Designing a minibinder against a DUF4136 domain

An arginine on a helix of our target sits between two acidic side chains of the starting binder, forming a salt bridge with each. The target is a DUF4136 domain-containing protein from Gammaproteobacteria, and the binder is an 83-residue helical miniprotein. Every structure and binding effect we discuss comes from computation, with none measured.

Here is the target: MNRSLITSALAACLFALPALQQANAQLFPRGNGLALADVDRFDMYVQILDWVDIEQDETTFRLSTLKEFEEQLAEVGIRRQAASRDYLVCALQARQQDNEVTYSTSLEYWQLESTGPHRLIWQQSRLAGSTARRFDAERVAADCAGVLIAEWQRWNNT

Here is the starting binder: NGVTPEDRRDYQPNKDMLVFAIEDYKVGLLSEEDVEEVIELAEEHKPSIVKLMMKLVPGVKNEEEAKKLFDKELEEAKEKLKE

Co-folded model of the target and the binder:
């Protein structure tokens, strides 16, 4: 059995409850971004935790979102570095009903200790909605990148 | 490193990092060398991952079983890299 499914399910449960109860653009932070100070190289992942009735291919959407995410971060000097102990996850849950998509994004900053477990250092999630036609990788990537850039610039005030 | 209830809420993202790295490689977002670095990182953390497998993966009862599962998944990733 894949332990990532268990980890993803726990995170999904935490974010799914707000999405089911409210339709607002609230941010749900955990931790703070102090550890982002002086770090401009991260590994990066997009993870789709829930994909309900969405009429787009999940894998294609994940890869397109990652490409957009990397490109938007590169504009402010944040680069992907494979196998970095500092890494970012743009986690997505999405549901389509009729012509409307309700989704949440969670931008997560993780650190891998030298011999220890992966640790979630900071995260910030967002609830959003769009029409099915406007729901695309660029929008999701912008939601994740915007959250990261805002916090990163706060701690890397150049 | 002892696992506490709080640690379970903060435990690592799964081994899907290797799966994602290979997918990213196949569309040109990562190089083969990049994926090799992800593999090396996983190998470096094998003891830590094995301990978590024993506690969190149903059906893994001891260290020997966890090591076999880790080695199997790592070899599968290496094979996919060659595809």
């Amino acid at each position: 059995m894949n332990r990532s499914l268990i980890t993803s399910a726990l995170a999904a449960c935490l974010f799914a409850l707000p999405a089911l109860q409210q339709a607002n653009a609230q941010l749900f932070p955990r931790g703070n971004g102090l550890a982002l100070a002086d770090v401009d190289r991260f590994d990066m992942y997009v993870q789709i935790l829930d994909w309900v009735d969405i009429e787009q291919d999940e894998t294609t959407f994940r890869l397109s979102t990652l490409k957009e995410f990397e490109e938007q971060l590169a504009e402010v000097g944040i680069r992907r570095q494979a196998a970095s102990r500092d890494y970012l996850v743009c986690a997505l849950q999405a549901r389509q009903q009729d012509n409307e998509v309700t989704y949440s994004t969670s931008l997560e900053y993780w650190q891998l200790e030298s011999t220890g477990p992966h640790r979630l250092i900071w995260q910030q999630s967002r609830l959003a909605g769009s029409t099915a036609r406007r729901f695309d990788a660029e929008r999701v990537a912008a939601d994740c990148a915007g959250v990261l850039i805002a916090e990163w610039q706060r701690w890397n005030n150049t | 490193n002892g696992v506490t209830p709080e640690d379970r809420r903060d435990y690592q993202p799964n081994k899907d990092m290797l799966v994602f790295a290979i997918e990213d490689y196949k569309v040109g977002l990562l190089s083969e060398e990049d994926v090799e670095e992800v593999i090396e990182l996983a190998e470096e953390h094998k003891p830590s991952i094995v301990k978590l497998m024993m506690k969190l993966v149903p059906g893994v009862k001891n260290e020997e079983e966890a090591k076999k599962l880790f080695d199997k998944e790592l070899e599968e990733a290496k094979e996919k890299l060659k595809e």

That arginine is the target's Arg62, and its partners are Glu23 and Asp24 on the binder's first helix. The binder's Phe20 packs alongside, and Leu29 and Leu30 follow in a loop. Its second helix runs past the target's Ala82, Ala83 and Leu112. Each candidate is compared with the working design, the best so far, and substitutions always refer to the binder.

We begin with N14D, L29K and S48A, which together rank far lower. Binder Leu29 had packed against the target's Leu66 and Lys67, while the other two positions contributed little contact. A lysine facing Lys67 could be repelled, but without a reliable pose that remains a guess.

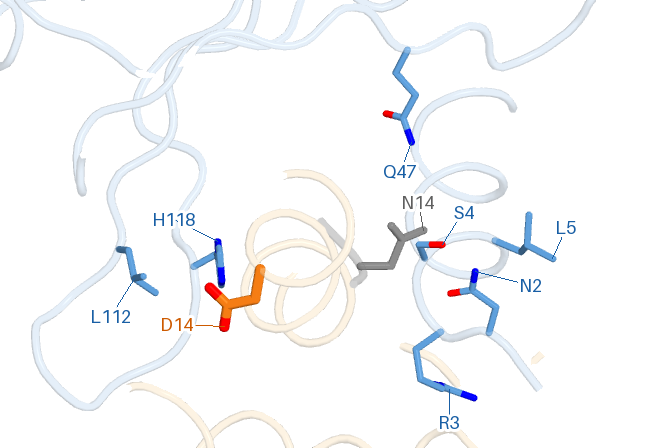
N14D, overlaid on the earlier pose near target Gln47, Leu112 and His118, with the old side chain gray, the new one orange and target residues blue. In every panel, a dashed line is a polar contact in that particular model; some don't hold up in repeat predictions, and the text doesn't count them.

With F20D and V38I, the modelled interaction gets weaker. The pose shifts, and the aspartate forms salt bridges with target Arg3 and Arg62, keeping Tyr45 but losing Gln47. The isoleucine adds target Ala82 to its contact with Ala83. Perhaps the new charge pairs cannot repay the loss of a broad aromatic surface.

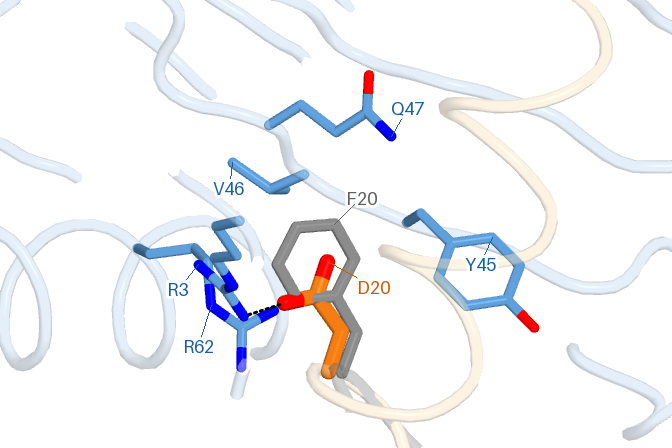
F20D with target Arg3, Tyr45, Gln47 and Arg62.

D10Q with L29W is predicted to bind much worse. Binder Asp10 had only grazed target Trp110 and His118. Tryptophan may fit poorly where leucine met target Leu66 and Lys67, though no dependable pose emerges to show it.

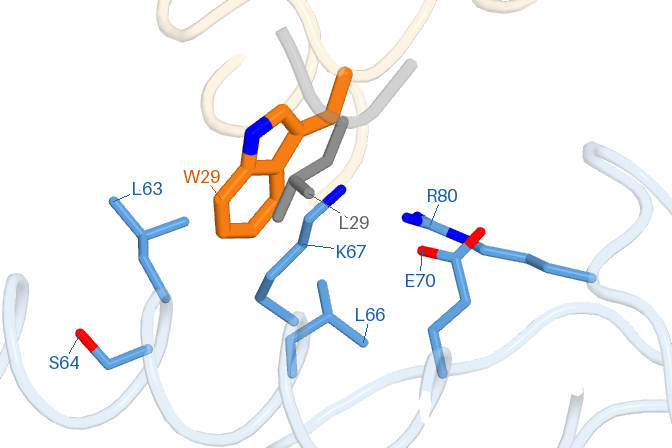
L29W with target Leu63, Leu66 and Lys67.

K15L and L56I leave the ranking about level. Although the pose shifts, neither position holds a steady contact with the target before or after. We keep the starting design.

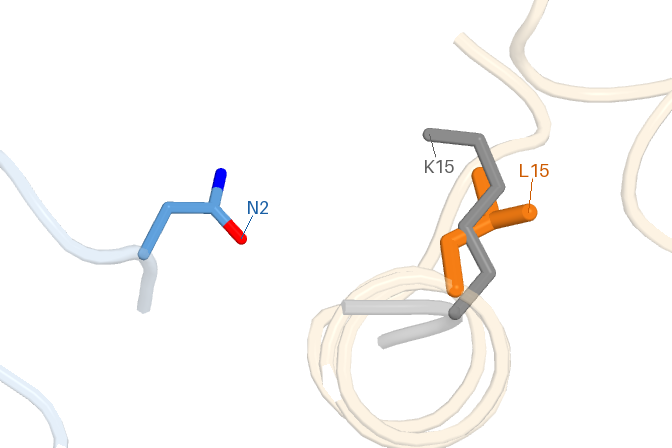
K15L with target Asn2.

The combination A21F, L56D and P58V is computed to be highly unfavorable, and its placement is uncertain. Binder Ala21 had just brushed target Tyr45, and the other two had no steady contact. Crowding at position 21, or a charge disturbing the binder's own helix at 56, could be responsible.

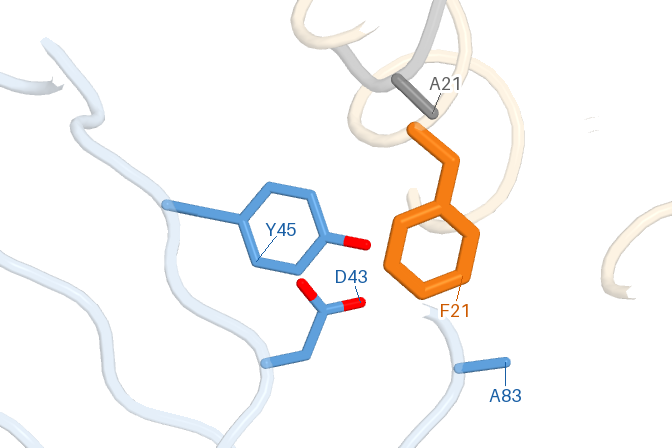
A21F, overlaid on the earlier pose, with target Asp43, Tyr45 and Ala83.

Next come D16N and V38Y, and the modelled interaction gets stronger. In the first helix, the new asparagine only skims target Gln47. In the second, valine had reached just Ala83 of the target, whereas tyrosine packs against Asp43, Ala82 and Ala83 and hydrogen-bonds to Asp43, Arg80 and the Ala83 backbone. A ring tipped with a hydroxyl suits this mix of small and charged residues, so it probably drives the gain. The pose shifts, costing binder His45 its backbone hydrogen bonds to the target and Phe20 its Gln47 contact. Both substitutions enter the working design.

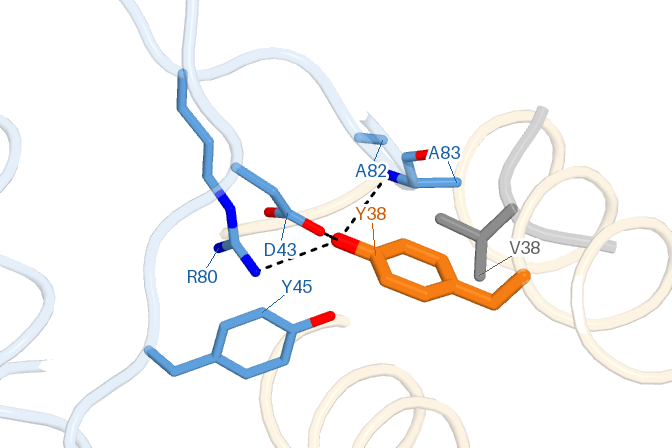
V38Y with target Asp43, Arg80, Ala82 and Ala83.

N14H, E37A and H45M together rank higher. Position 14 gives up its hydrogen bond to target His118, and position 37 remains marginal. At the second helix's position 45, histidine had bonded to target Arg85 and packed on Leu112 and Ser114; methionine instead lies against Leu112 and Thr115. Binder Ser48 gains a hydrogen bond and packing with Thr115, while binder Met17 loses its packing. A flexible nonpolar side chain may settle better beside the leucine, but we cannot apportion the credit. All three carry forward.

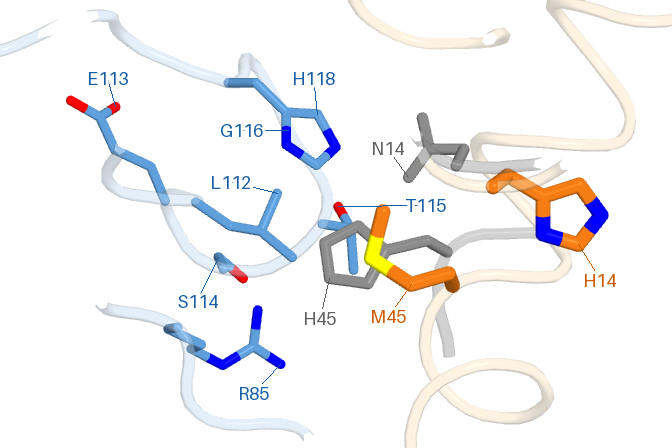
H45M and N14H with target Arg85, Leu112, Thr115 and His118.

E23Y with A37V is far inferior by the score. Valine now packs on target Ala83, but tyrosine hardly reaches Arg62, where glutamate had made a salt bridge. In the shifted pose, binder Phe20 also leaves Arg62, and Ser48 leaves target Thr115. The missing charge is a plausible cause.

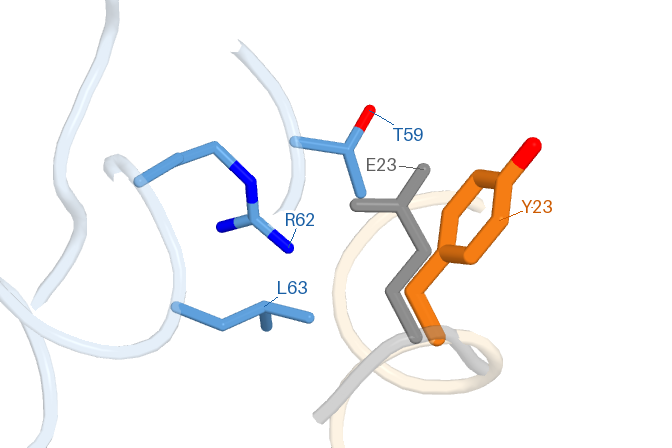
E23Y with target Thr59, Arg62 and Leu63.

D10E and D34E are predicted to bind much worse. Both keep their charge and their packing, position 10 on target Pro117 and His118, and position 34 on Ala82. Yet the pose moves, binder residues 9 and 10 lose their hydrogen bonds to the His118 backbone, and Ser48 releases target Thr115. Side-chain length seems to matter here, even with charge preserved.

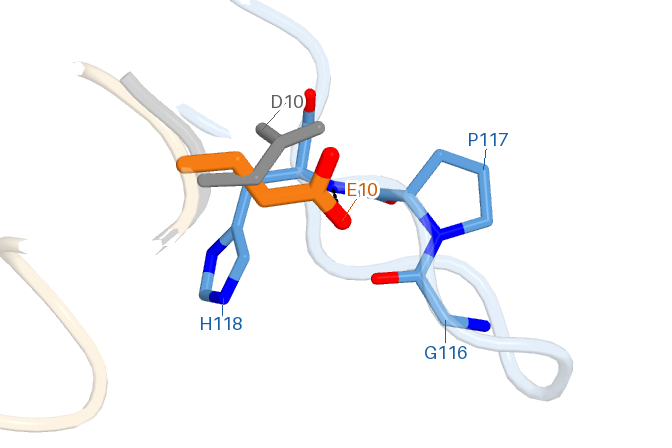
D10E, with the old binder overlaid on the new pose, beside target Gly116, Pro117 and His118.

V27A, P47D and L74I make essentially no difference to the ranking. Alanine still meets target Leu63 as valine did, and the other two positions have no steady target contact. The working design stays as it is.

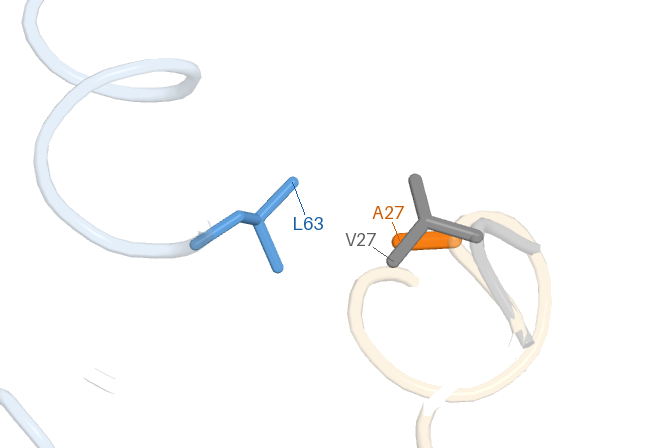
V27A with target Leu63.

With E23K, L30K and L41Q, the modelled interaction gets much weaker. Glutamine adds a backbone hydrogen bond to the leucine's contact with target Ala83, and reaches Leu112. However, Lys23 abandons target Arg62, Lys30 scarcely meets target Arg80 where leucine had packed, and binder Asp24 and Tyr38 lose their bonds to Arg80. Placing positive charges beside these arginines likely disrupts the network.

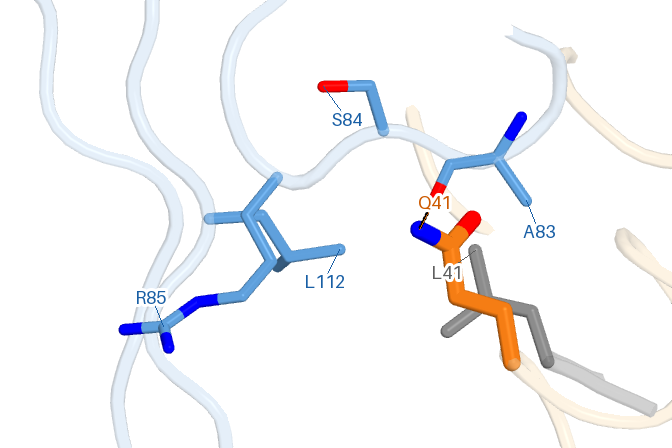
L41Q with target Ala83, Arg85 and Leu112.

Y38W with L41Y ranks far lower, and no trustworthy pose is found. Both original side chains had packed on target Ala83. Two larger rings a helical turn apart may crowd it, and tryptophan lacks the hydroxyl that tyrosine offers target Asp43 and Arg80.

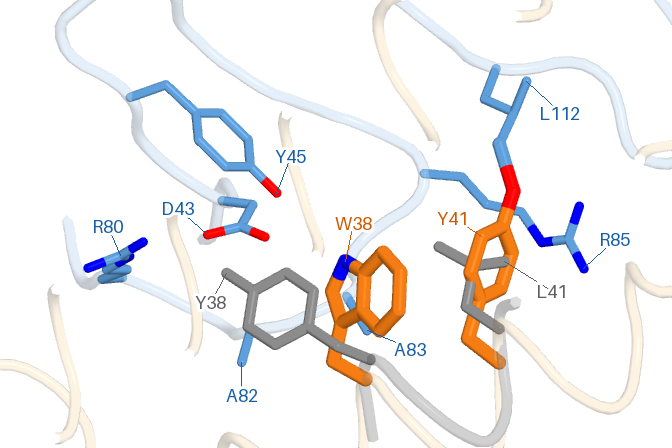
Y38W and L41Y with target Asp43, Arg80, Ala83 and Leu112.

Pairing D24H with Y38W is also computed to be highly unfavorable. In a shifted pose, histidine packs on target Tyr45 and Leu66 but forfeits the salt bridges to Arg62 and Arg80. Tryptophan loses the tyrosine's hydrogen bonds and retains only a faint touch on target Ala83. Either loss could explain the result.

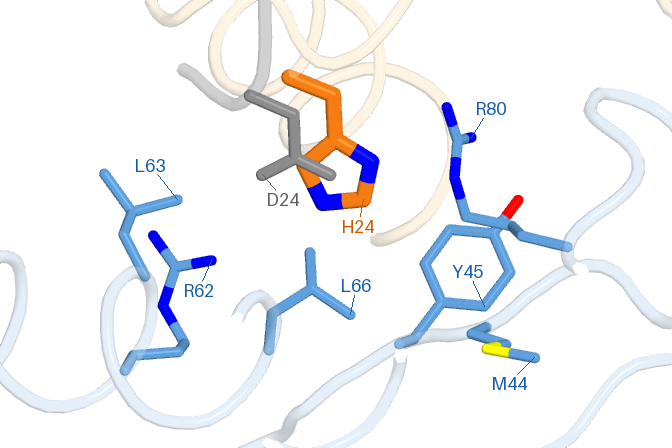
D24H with target Tyr45, Arg62, Leu66 and Arg80.

D10L, D34Y and Y38T are far inferior by the score, with no convincing pose. Leucine cannot supply the aspartate's side-chain hydrogen bonding near target His118, tyrosine adds bulk at Ala82, and threonine is probably too short to reach Asp43 and Arg80. We cannot separate these effects.

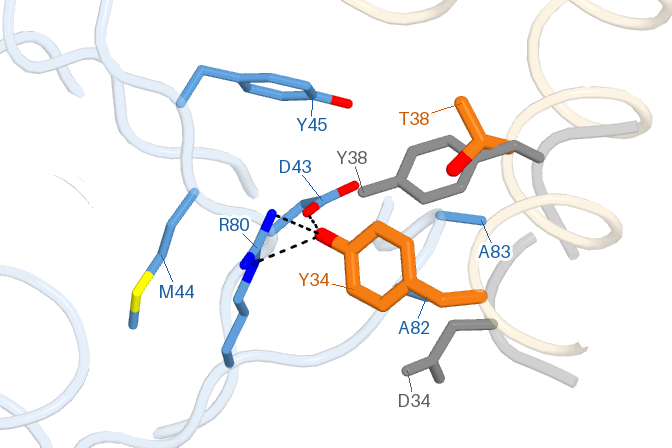
D34Y and Y38T with target Asp43, Arg80, Ala82 and Ala83.

F20W, D34E and L41E are predicted to bind worse. Tryptophan keeps target Tyr45 and Arg62 and adds Gln47, while Glu34 stays on Ala82. Glu41, though, makes only glancing contact with target Ala83, where leucine had packed, and binder Ser48 loses its packing on Thr115. A charge may be poorly suited to that nonpolar spot.

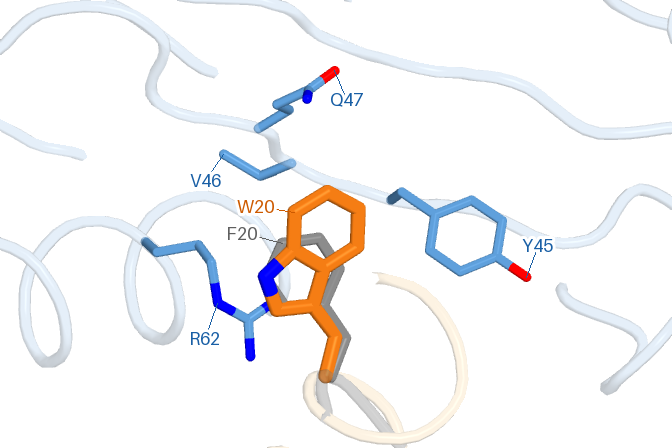
F20W with target Tyr45, Gln47 and Arg62.

With D10Y and L29W, the design ranks far lower. Tyrosine keeps the packing on target Pro117 and His118 but not the backbone hydrogen bond, and tryptophan holds Lys67 but loses Leu66. As the pose shifts, binder Arg9 exchanges its bond to His118 for a salt bridge with target Glu108, and binder Met45 and Ser48 lose contacts with Thr115. The extra bulk appears to unseat the binder.

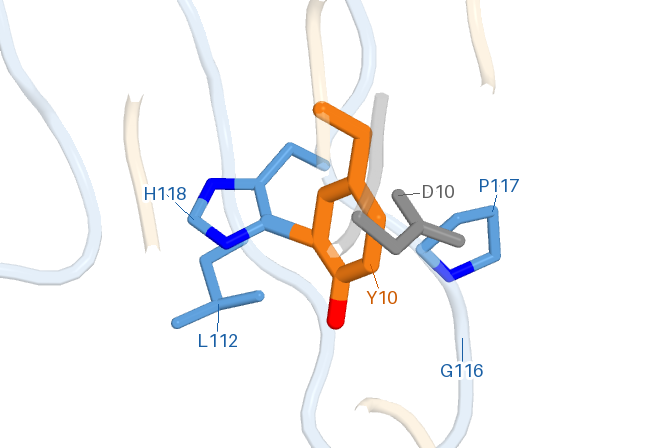
D10Y with target Leu112, Pro117 and His118.

The best design overall therefore carries N14H, D16N, E37A, V38Y and H45M. It ranks far higher than the start, and its interface is predicted with confidence.

Its sequence is: NGVTPEDRRDYQPHKNMLVFAIEDYKVGLLSEEDVEAYIELAEEMKPSIVKLMMKLVPGVKNEEEAKKLFDKELEEAKEKLKE

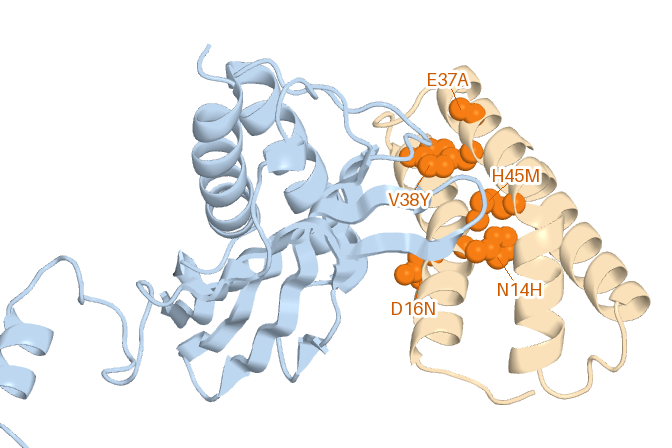
The whole final complex, with the target pale blue, the binder pale orange and side chains that differ from the start as orange spheres.

So what does this target want? Since substitutions came in groups, each preference is an inference. The predictions favor acids at binder positions 23 and 24, facing target Arg62 and, for 24, Arg80. They favor tyrosine at 38, bridging target Asp43 and Arg80 while packing on Ala82 and Ala83. Nonpolar contact comes from binder Phe20 on target Tyr45 and Arg62, Leu29 on Leu66 and Lys67, Leu30 on Arg80, and Leu41 on Ala83, while position 27 tolerates valine or alanine.

Around the edges, the predictions favor keeping binder Arg9 and Asp10 at the backbone of target His118, a short Asp34 at Ala82, Glu44 paired with Arg85, and Met45 and Ser48 at Thr115. They disfavor lysines beside the target's basic residues, tryptophan at 29 or 38, and polar or bulky replacements at 41. A new contact is seldom predicted to pay when it comes at the cost of these existing ones.